User: How does an antibody grip a surface where charged glutamates, lysines and arginine sit among leucines and tyrosines? Burying a charge costs it its water, while nonpolar groups favor being covered. My target is a DUF4160 domain-containing protein from Gammaproteobacteria.

Target: MAMPEIDALLGLSFCLYFFDNKQHKLPHIHVKYGSYELIIAIETGECLEGYLPNKQRKRAENHILEHREQLMVMWNKAVNGENPGKLGDLC

Starting antibody Fv: VH: EVQLVESGGGLVQPGGSLKLSCAASGFDFGYFYMNWVRQAPGKGLEWVARIQGKDLSGDTYYADSVKDRFTISRDDSKNTAYLQMNNLKTEDTAVYYCARLSNSYFYPEDYWGQGTLVTVSS VL: QTVVTQEPSLTVSPGGTVTLTCGSSTGAIDDDHNVNWVQQKPGQAPRGLIGSDESRESGTPARFSGSLLGGKAALTLSGVQPEDEAEYYCLLWQPYGIVFGGGTKLTVL

Co-folded model of the target and the binder:
Amino acid sequence: MAMPEIDALLGLSFCLYFFDNKQHKLPHIHVKYGSYELIIAIETGECLEGYLPNKQRKRAENHILEHREQLMVMWNKAVNGENPGKLGDLC
Amino acid sequence: EVQLVESGGGLVQPGGSLKLSCAASGFDFGYFYMNWVRQAPGKGLEWVARIQGKDLSGDTYYADSVKDRFTISRDDSKNTAYLQMNNLKTEDTAVYYCARLSNSYFYPEDYWGQGTLVTVSS
Amino acid sequence: QTVVTQEPSLTVSPGGTVTLTCGSSTGAIDDDHNVNWVQQKPGQAPRGLIGSDESRESGTPARFSGSLLGGKAALTLSGVQPEDEAEYYCLLWQPYGIVFGGGTKLTVL
Repeated sequence: MAMPEIDALLGLSFCLYFFDNKQHKLPHIHVKYGSYELIIAIETGECLEGYLPNKQRKRAENHILEHREQLMVMWNKAVNGENPGKLGDLC
Repeated sequence: EVQLVESGGGLVQPGGSLKLSCAASGFDFGYFYMNWVRQAPGKGLEWVARIQGKDLSGDTYYADSVKDRFTISRDDSKNTAYLQMNNLKTEDTAVYYCARLSNSYFYPEDYWGQGTLVTVSS
Repeated sequence: QTVVTQEPSLTVSPGGTVTLTCGSSTGAIDDDHNVNWVQQKPGQAPRGLIGSDESRESGTPARFSGSLLGGKAALTLSGVQPEDEAEYYCLLWQPYGIVFGGGTKLTVL
């Protein structure tokens, strides 16, 4: 199962898994920082599981909510096996 | 509405075993890590265990005081978390709460059950 | 083994201001740490108040504010009400767990 990085911000890596709706139907994004990983709901910014240090977690939450609508489009592409592109790429 | 309801508490002798349940409703249970927290009579809160959701392989973590004696588990088909307590000691006497605790800035909502009493006494 | 320390008890008059603190044995609590605050009234289950150092839960009155102050987490109550008489716990997030403080019994006289 491939997991493309769709954005990077100050050491944070934002990733979507292809076909990730087979196990989890709630739209979500994986955020990595060093050895830490946190899974965040795209629509609400709610932390679902995992851990990031507090500063990085707040930054990730804010970034996801700021780009919520585009991230939802990208999530729908990824769960259908389509290339989600990069955050900030406009059609 | 989020609800957490603990059950399975009771009186047990030292060295005995007991299994607690936490029935969850009002949210997509399988996505969230769950915690057990206990409170001995007249004492403060003590974190006991955490179980991660599906995306982190259901990993489990324990306080040192219960490690190797307690096992947290979940059955996502039943929206239920469990705490299997073995080799119980008198110091394990407490009200046991299940909780969905948030580390989120924008969604800081914590949810607590009402607790179930475990008494370990000769 | 991390120990989280709180004042055992504090007293405040109605309408007054009080600050509860939460310190860690492993060093200063700063913006790389994550602290929640929990209220518990006698005979009741705990209730969350503040998450992520300062973020109020939806049911938390505006008189409660969370902050980081001098290497500790702080919960400030401004304009204290009689119903605020309770025990208050901080919890410090760890990567693989949680550590609660010993709790502060707040008395409103």

Model: Every structure here is modeled, and every verdict on binding is a prediction drawn from it, not a measurement. Numbering runs sequentially along each chain, without an antibody scheme.

At the start, heavy-chain loops meet target Glu46, Leu48, Glu49 and the helix around Glu61. The light chain reaches target Tyr51, Asn54 and nearby basic residues.

User: What does heavy-chain S104R do in CDR-H3?

Model: The design is far less likely to bind, by the model. Serine hydrogen-bonds to target Glu61. Arginine might seem to suit that acid, but it yields no reliable pose, perhaps for lack of room.

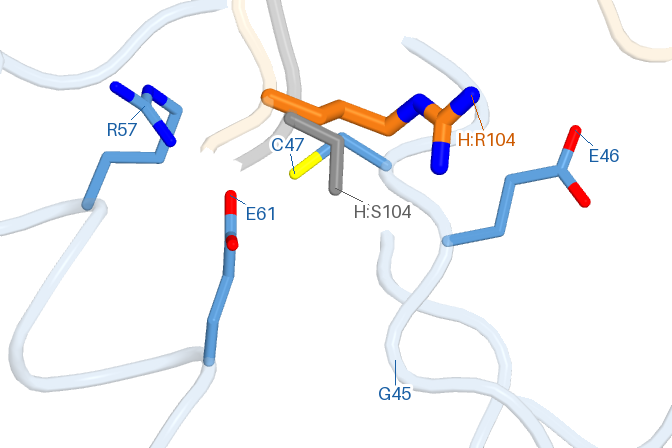
Heavy-chain S104R near target Cys47 and Glu61, with the old side chain gray, the new one orange and target residues blue. Each close-up shows one of several predicted models, with close polar atoms joined by dashes; a bond that most other predictions lack is treated as absent in the text.

User: And heavy-chain G53L, in CDR-H2?

Model: Predicted binding becomes far less likely. Glycine only grazes target Glu49, and the leucine complex cannot be placed with confidence. The loop may need glycine's small size or backbone freedom.

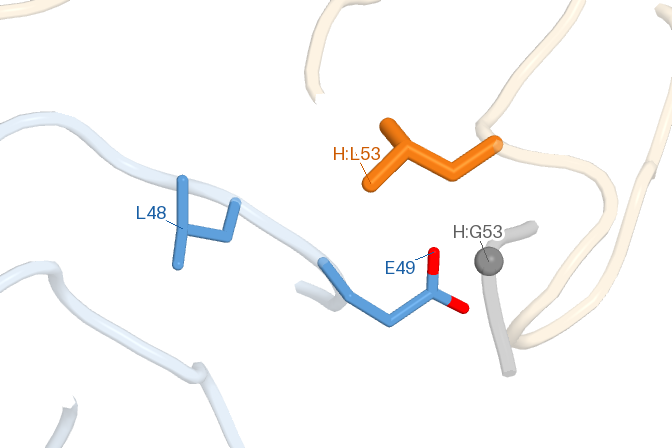
Heavy-chain G53L beside target Leu48 and Glu49.

User: What about heavy-chain S104N?

Model: The model makes it far less likely to bind. Asparagine could in principle replace serine's hydrogen bond to target Glu61, yet the pose is uncertain. Polarity alone seems insufficient.

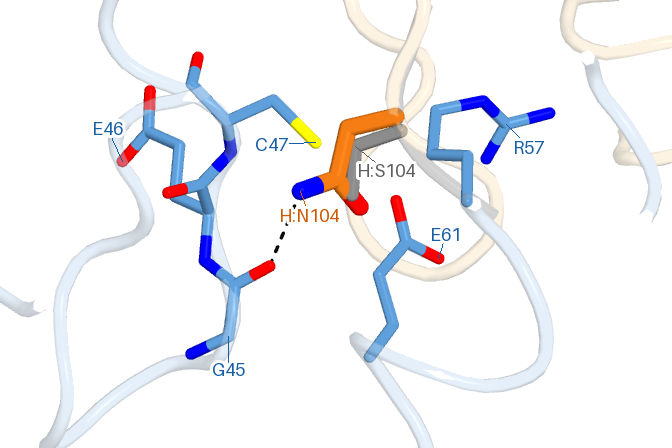
Heavy-chain S104N near target Cys47, Arg57 and Glu61.

User: How does light-chain N34E fare in CDR-L1?

Model: Its modeled chance of binding falls sharply. Asparagine lightly touches target Asn54 and Arg57, while glutamate gives no dependable pose. A longer, charged group may be hard to bury here, even near arginine.

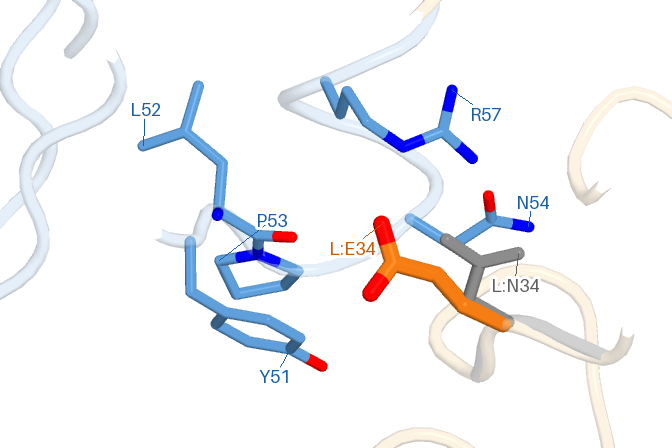
Light-chain N34E laid onto the earlier pose, near target Tyr51, Asn54 and Arg57.

User: And heavy-chain Y105P?

Model: Binding is far less likely, by the model. This CDR-H3 tyrosine rests against target Lys58, and its backbone hydrogen-bonds to target Glu61. Proline gives no trustworthy pose, plausibly because it removes the backbone NH and constrains the loop.

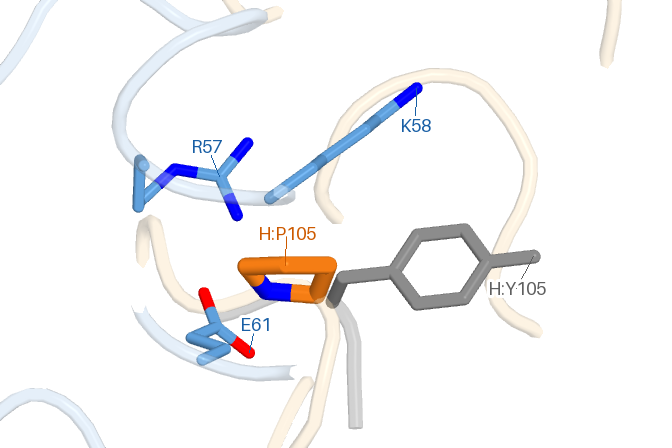
Heavy-chain Y105P laid onto the earlier pose, beside target Lys58 and Glu61.

User: What happens with heavy-chain S104I?

Model: It is predicted to be far less likely to bind. Isoleucine lacks the hydroxyl that meets target Glu61, and no clear pose emerges. Arginine, asparagine and isoleucine all exceed serine in size, which suggests a tight space. The starting sequence remains the working design.

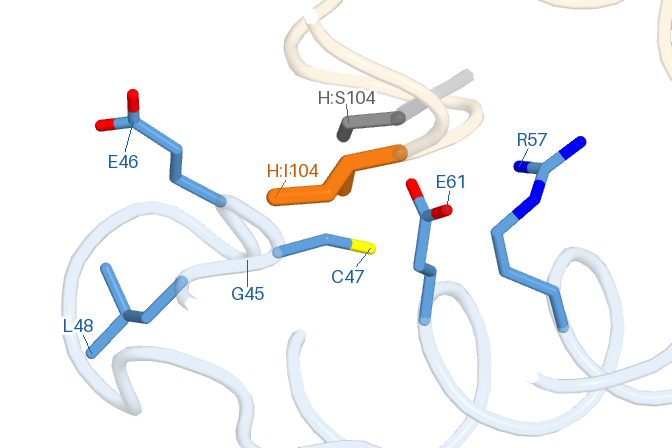
Heavy-chain S104I laid onto the earlier pose, near target Cys47 and Glu61.

User: What about light-chain D53P, in CDR-L2?

Model: This design is more likely to bind, by the model. Aspartate hydrogen-bonds to target Asn54 and forms a salt bridge with Lys58, whereas proline merely brushes that lysine. Elsewhere, heavy-chain Gln52 gains a hydrogen bond to the target's Gly50 backbone, and heavy-chain Leu56 settles against target Glu37 and Ile39. A shift in overall fit may outweigh the local losses. D53P enters the working design.

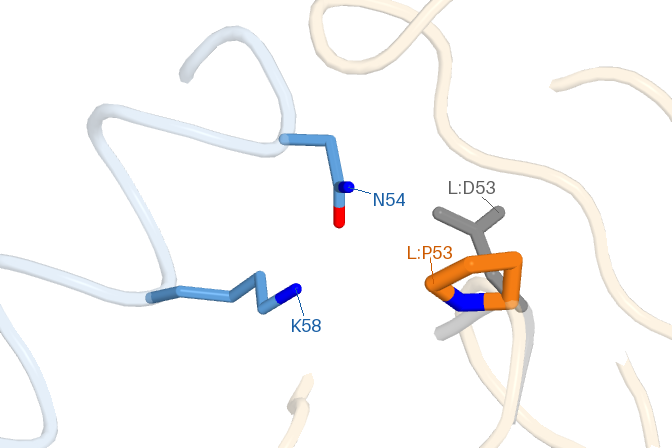
Light-chain D53P beside target Asn54 and Lys58.

User: And heavy-chain L56F?

Model: The model finds it less likely to bind. This CDR-H2 leucine lies against target Glu37, Ile39 and Glu49. Phenylalanine reaches target His28 and Leu48 but leaves Glu37. Although heavy-chain Ser57 gains hydrogen bonds, heavy-chain Tyr33, Gln52 and Gly53 lose theirs to the target's Leu48 to Gly50 stretch. The ring may displace its neighbors, and leucine stays.

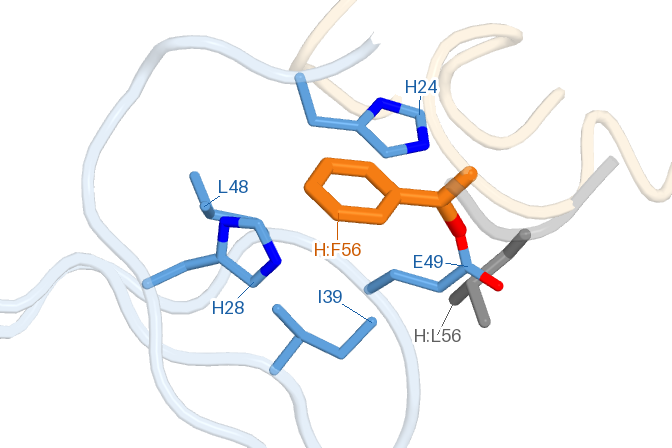
Heavy-chain L56F near target His28, Ile39 and Glu49, with the old binder laid onto the new pose.

User: What does heavy-chain D55T do next door?

Model: It raises the predicted likelihood of binding. Aspartate contacts target His28, His30 and Ile39, but holds its negative charge near target Glu49. Threonine gives up the histidines while keeping the Ile39 packing and a backbone hydrogen bond to Glu49. Heavy-chain Tyr31 gains a hydrogen bond to target Gln23, and light-chain Asp31 loses its salt bridge to target Lys55. Relief of repulsion probably explains the gain. D55T is carried forward.

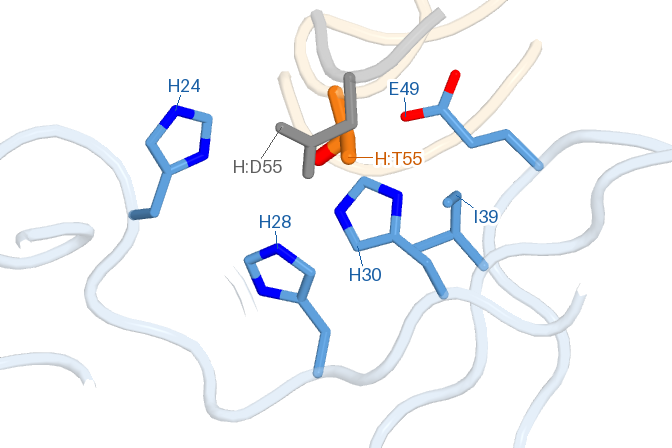
Heavy-chain D55T among target His28, His30, Ile39 and Glu49.

User: How about heavy-chain N103L, in CDR-H3?

Model: Binding becomes more likely, by the model. Leucine keeps asparagine's backbone hydrogen bond to target Arg57 and adds packing against that residue and target Tyr51. Their aliphatic stem and aromatic ring plausibly suit a nonpolar partner. Light-chain Asn34 also gains hydrogen bonds to target Tyr51, Leu52 and Arg57, though some elsewhere to target Gln23, Asn54 and Glu61 disappear. N103L joins the working design.

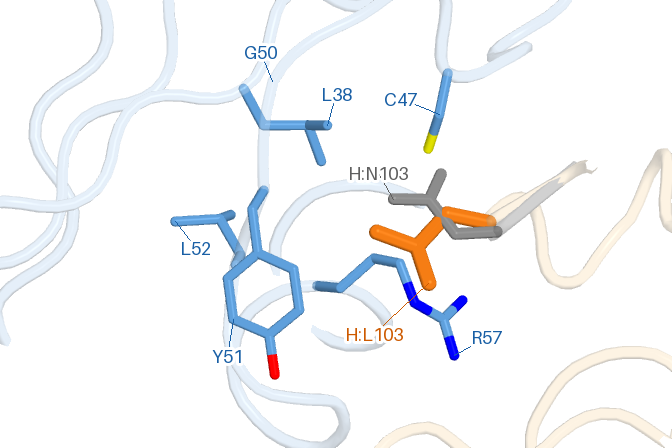
Heavy-chain N103L near target Cys47, Tyr51 and Arg57.

User: And light-chain Q94I, in CDR-L3?

Model: The design is about as likely to bind, by the model. Either side chain only skims target Tyr51, so its chemistry may matter little. Glutamine stays.

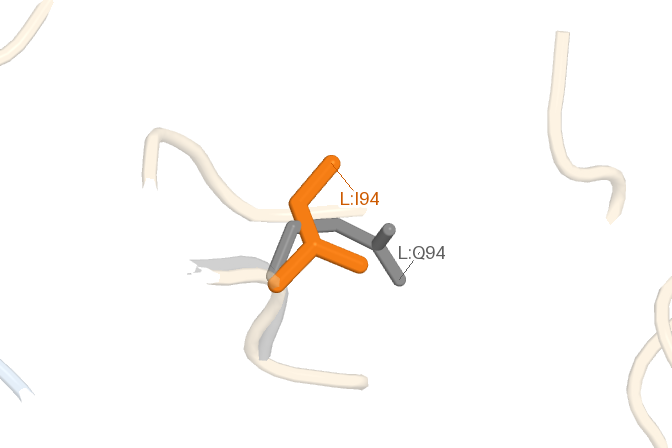
Light-chain Q94I, with no target residue close enough to draw.

User: What about heavy-chain L103M?

Model: The predicted chance of binding hardly moves. Methionine keeps the contacts with target Tyr51 and Arg57 and adds Cys47, while the light chain loses some hydrogen bonds and gains a salt bridge. Either nonpolar side chain seems to serve, and leucine is retained.

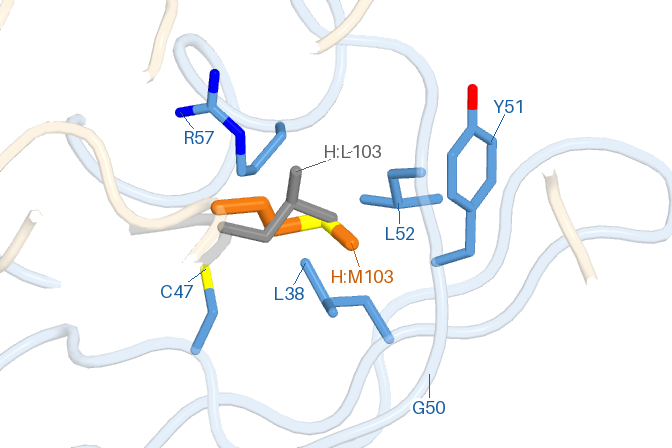
Heavy-chain L103M near target Cys47, Tyr51 and Arg57.

User: How does heavy-chain Y107S fare?

Model: Modeled binding is about equally likely. This CDR-H3 tyrosine covers target Thr44, Gly45 and Glu46 and hydrogen-bonds to the Thr44 backbone, whereas serine touches only Glu46. Light-chain contacts shift too, but do not clearly explain why the loss is tolerated. Tyrosine stays.

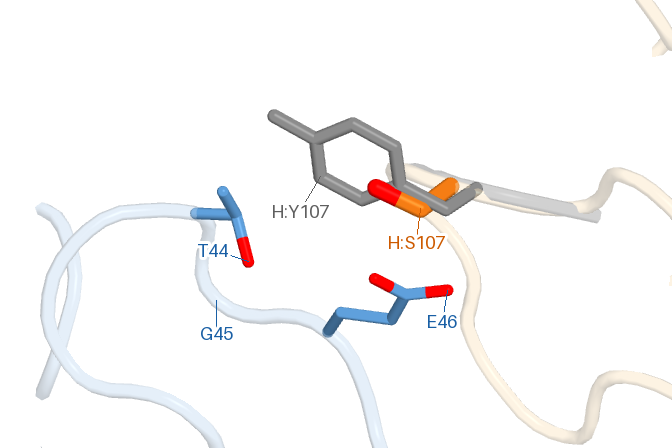
Heavy-chain Y107S beside target Thr44, Gly45 and Glu46.

User: And light-chain D32H, in CDR-L1?

Model: By the model, it is no more or less likely to bind. Both residues meet target Asn54 backbone to backbone, which probably makes the side chain secondary. The substitution is not kept.

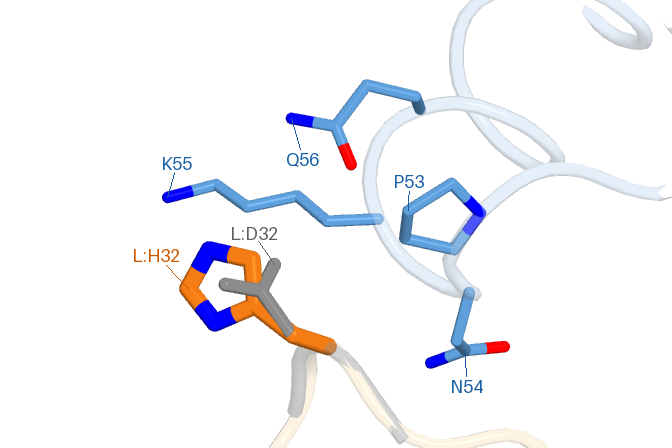
Light-chain D32H near target Asn54 and Lys55.

User: What does light-chain P95R do?

Model: It leaves predicted binding about as likely. In CDR-L3, proline sits against target Tyr36 and Tyr51. Arginine keeps Tyr36 and trades Tyr51 for hydrogen bonds to target Ser35, while heavy-chain Leu103 loses its packing against target Arg57. These changes may cancel out. Proline remains.

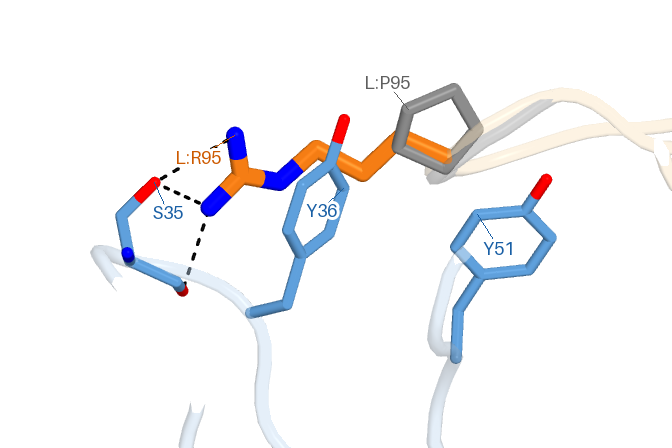
Light-chain P95R near target Ser35, Tyr36 and Tyr51.

User: What about heavy-chain Y105H?

Model: The model gives much the same likelihood of binding. Histidine preserves tyrosine's backbone hydrogen bond to target Glu61. Together with the proline design, this suggests that the backbone matters more than the particular ring. Tyrosine is retained.

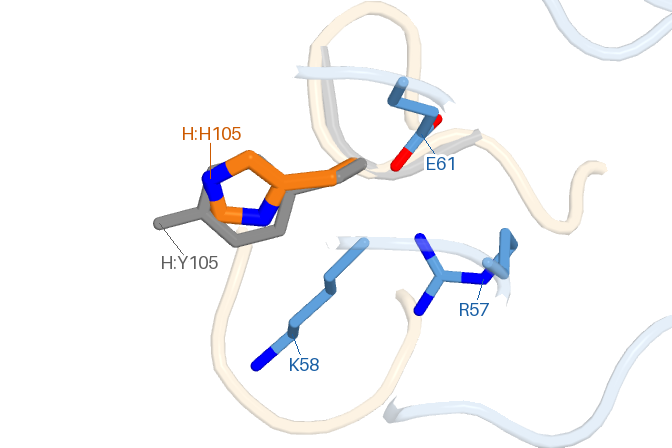
Heavy-chain Y105H beside target Lys58 and Glu61.

User: And light-chain D31E?

Model: Binding is expected to be about as likely as before. Both acids use the CDR-L1 backbone to bond with target Asn54 and Lys55, so extra length apparently adds little. Aspartate stays.

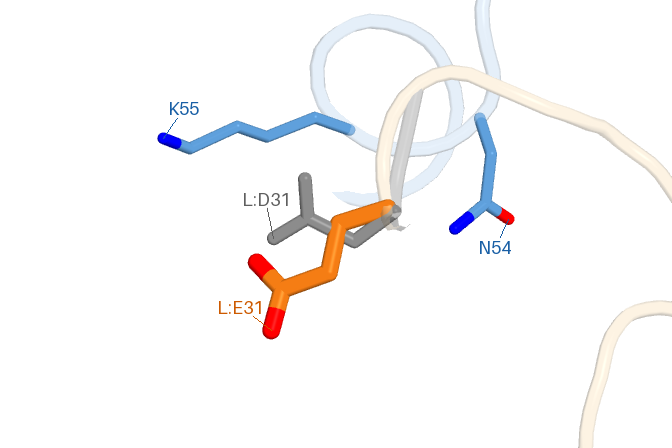
Light-chain D31E beside target Asn54 and Lys55.

User: How about heavy-chain F32L, in CDR-H1?

Model: Its modeled chance of binding is essentially unchanged. Phenylalanine touches target Glu46 and Leu48, and leucine keeps only Leu48. Heavy-chain Arg100 gains hydrogen bonds to the target backbone at Cys47 and Leu48, perhaps compensating. Phenylalanine remains.

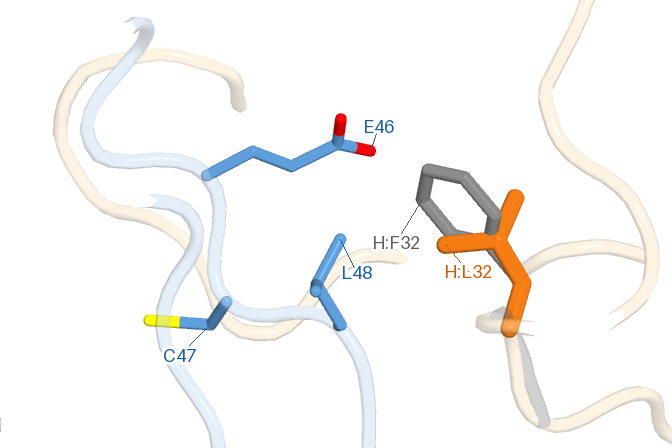
Heavy-chain F32L near target Glu46, Cys47 and Leu48.

User: Which design comes out best overall?

Model: The one combining light-chain D53P with heavy-chain D55T and N103L. By the model, it is far more likely to bind than the start, and its interface is predicted with confidence.

Final design: VH: EVQLVESGGGLVQPGGSLKLSCAASGFDFGYFYMNWVRQAPGKGLEWVARIQGKTLSGDTYYADSVKDRFTISRDDSKNTAYLQMNNLKTEDTAVYYCARLSLSYFYPEDYWGQGTLVTVSS VL: QTVVTQEPSLTVSPGGTVTLTCGSSTGAIDDDHNVNWVQQKPGQAPRGLIGSPESRESGTPARFSGSLLGGKAALTLSGVQPEDEAEYYCLLWQPYGIVFGGGTKLTVL

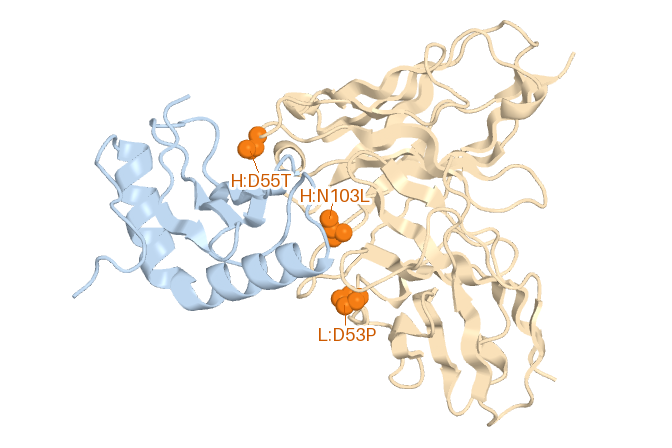
The final complex, with the target pale blue, the binder pale orange and side chains that differ from the start as orange spheres.

User: What does this target want from a binder?

Model: The predictions favor a nonpolar leucine or methionine at heavy-chain 103, against target Tyr51 and Arg57. Near target Ile39 and Glu49, they prefer neutral threonine to aspartate at heavy-chain 55, and leucine to phenylalanine at 56. They also favor proline at light-chain 53, even at the cost of a salt bridge. Around these, heavy-chain Arg100 pairs with target Glu46 and light-chain Trp93 lies against target Tyr51, though no substitution tests either.

They favor keeping heavy-chain Gly53 and Ser104 small, a backbone NH at heavy-chain 105, and the neutral amide of light-chain Asn34. The things to avoid are therefore bulk at heavy-chain 53 and 104, proline at heavy-chain 105, and glutamate at light-chain 34.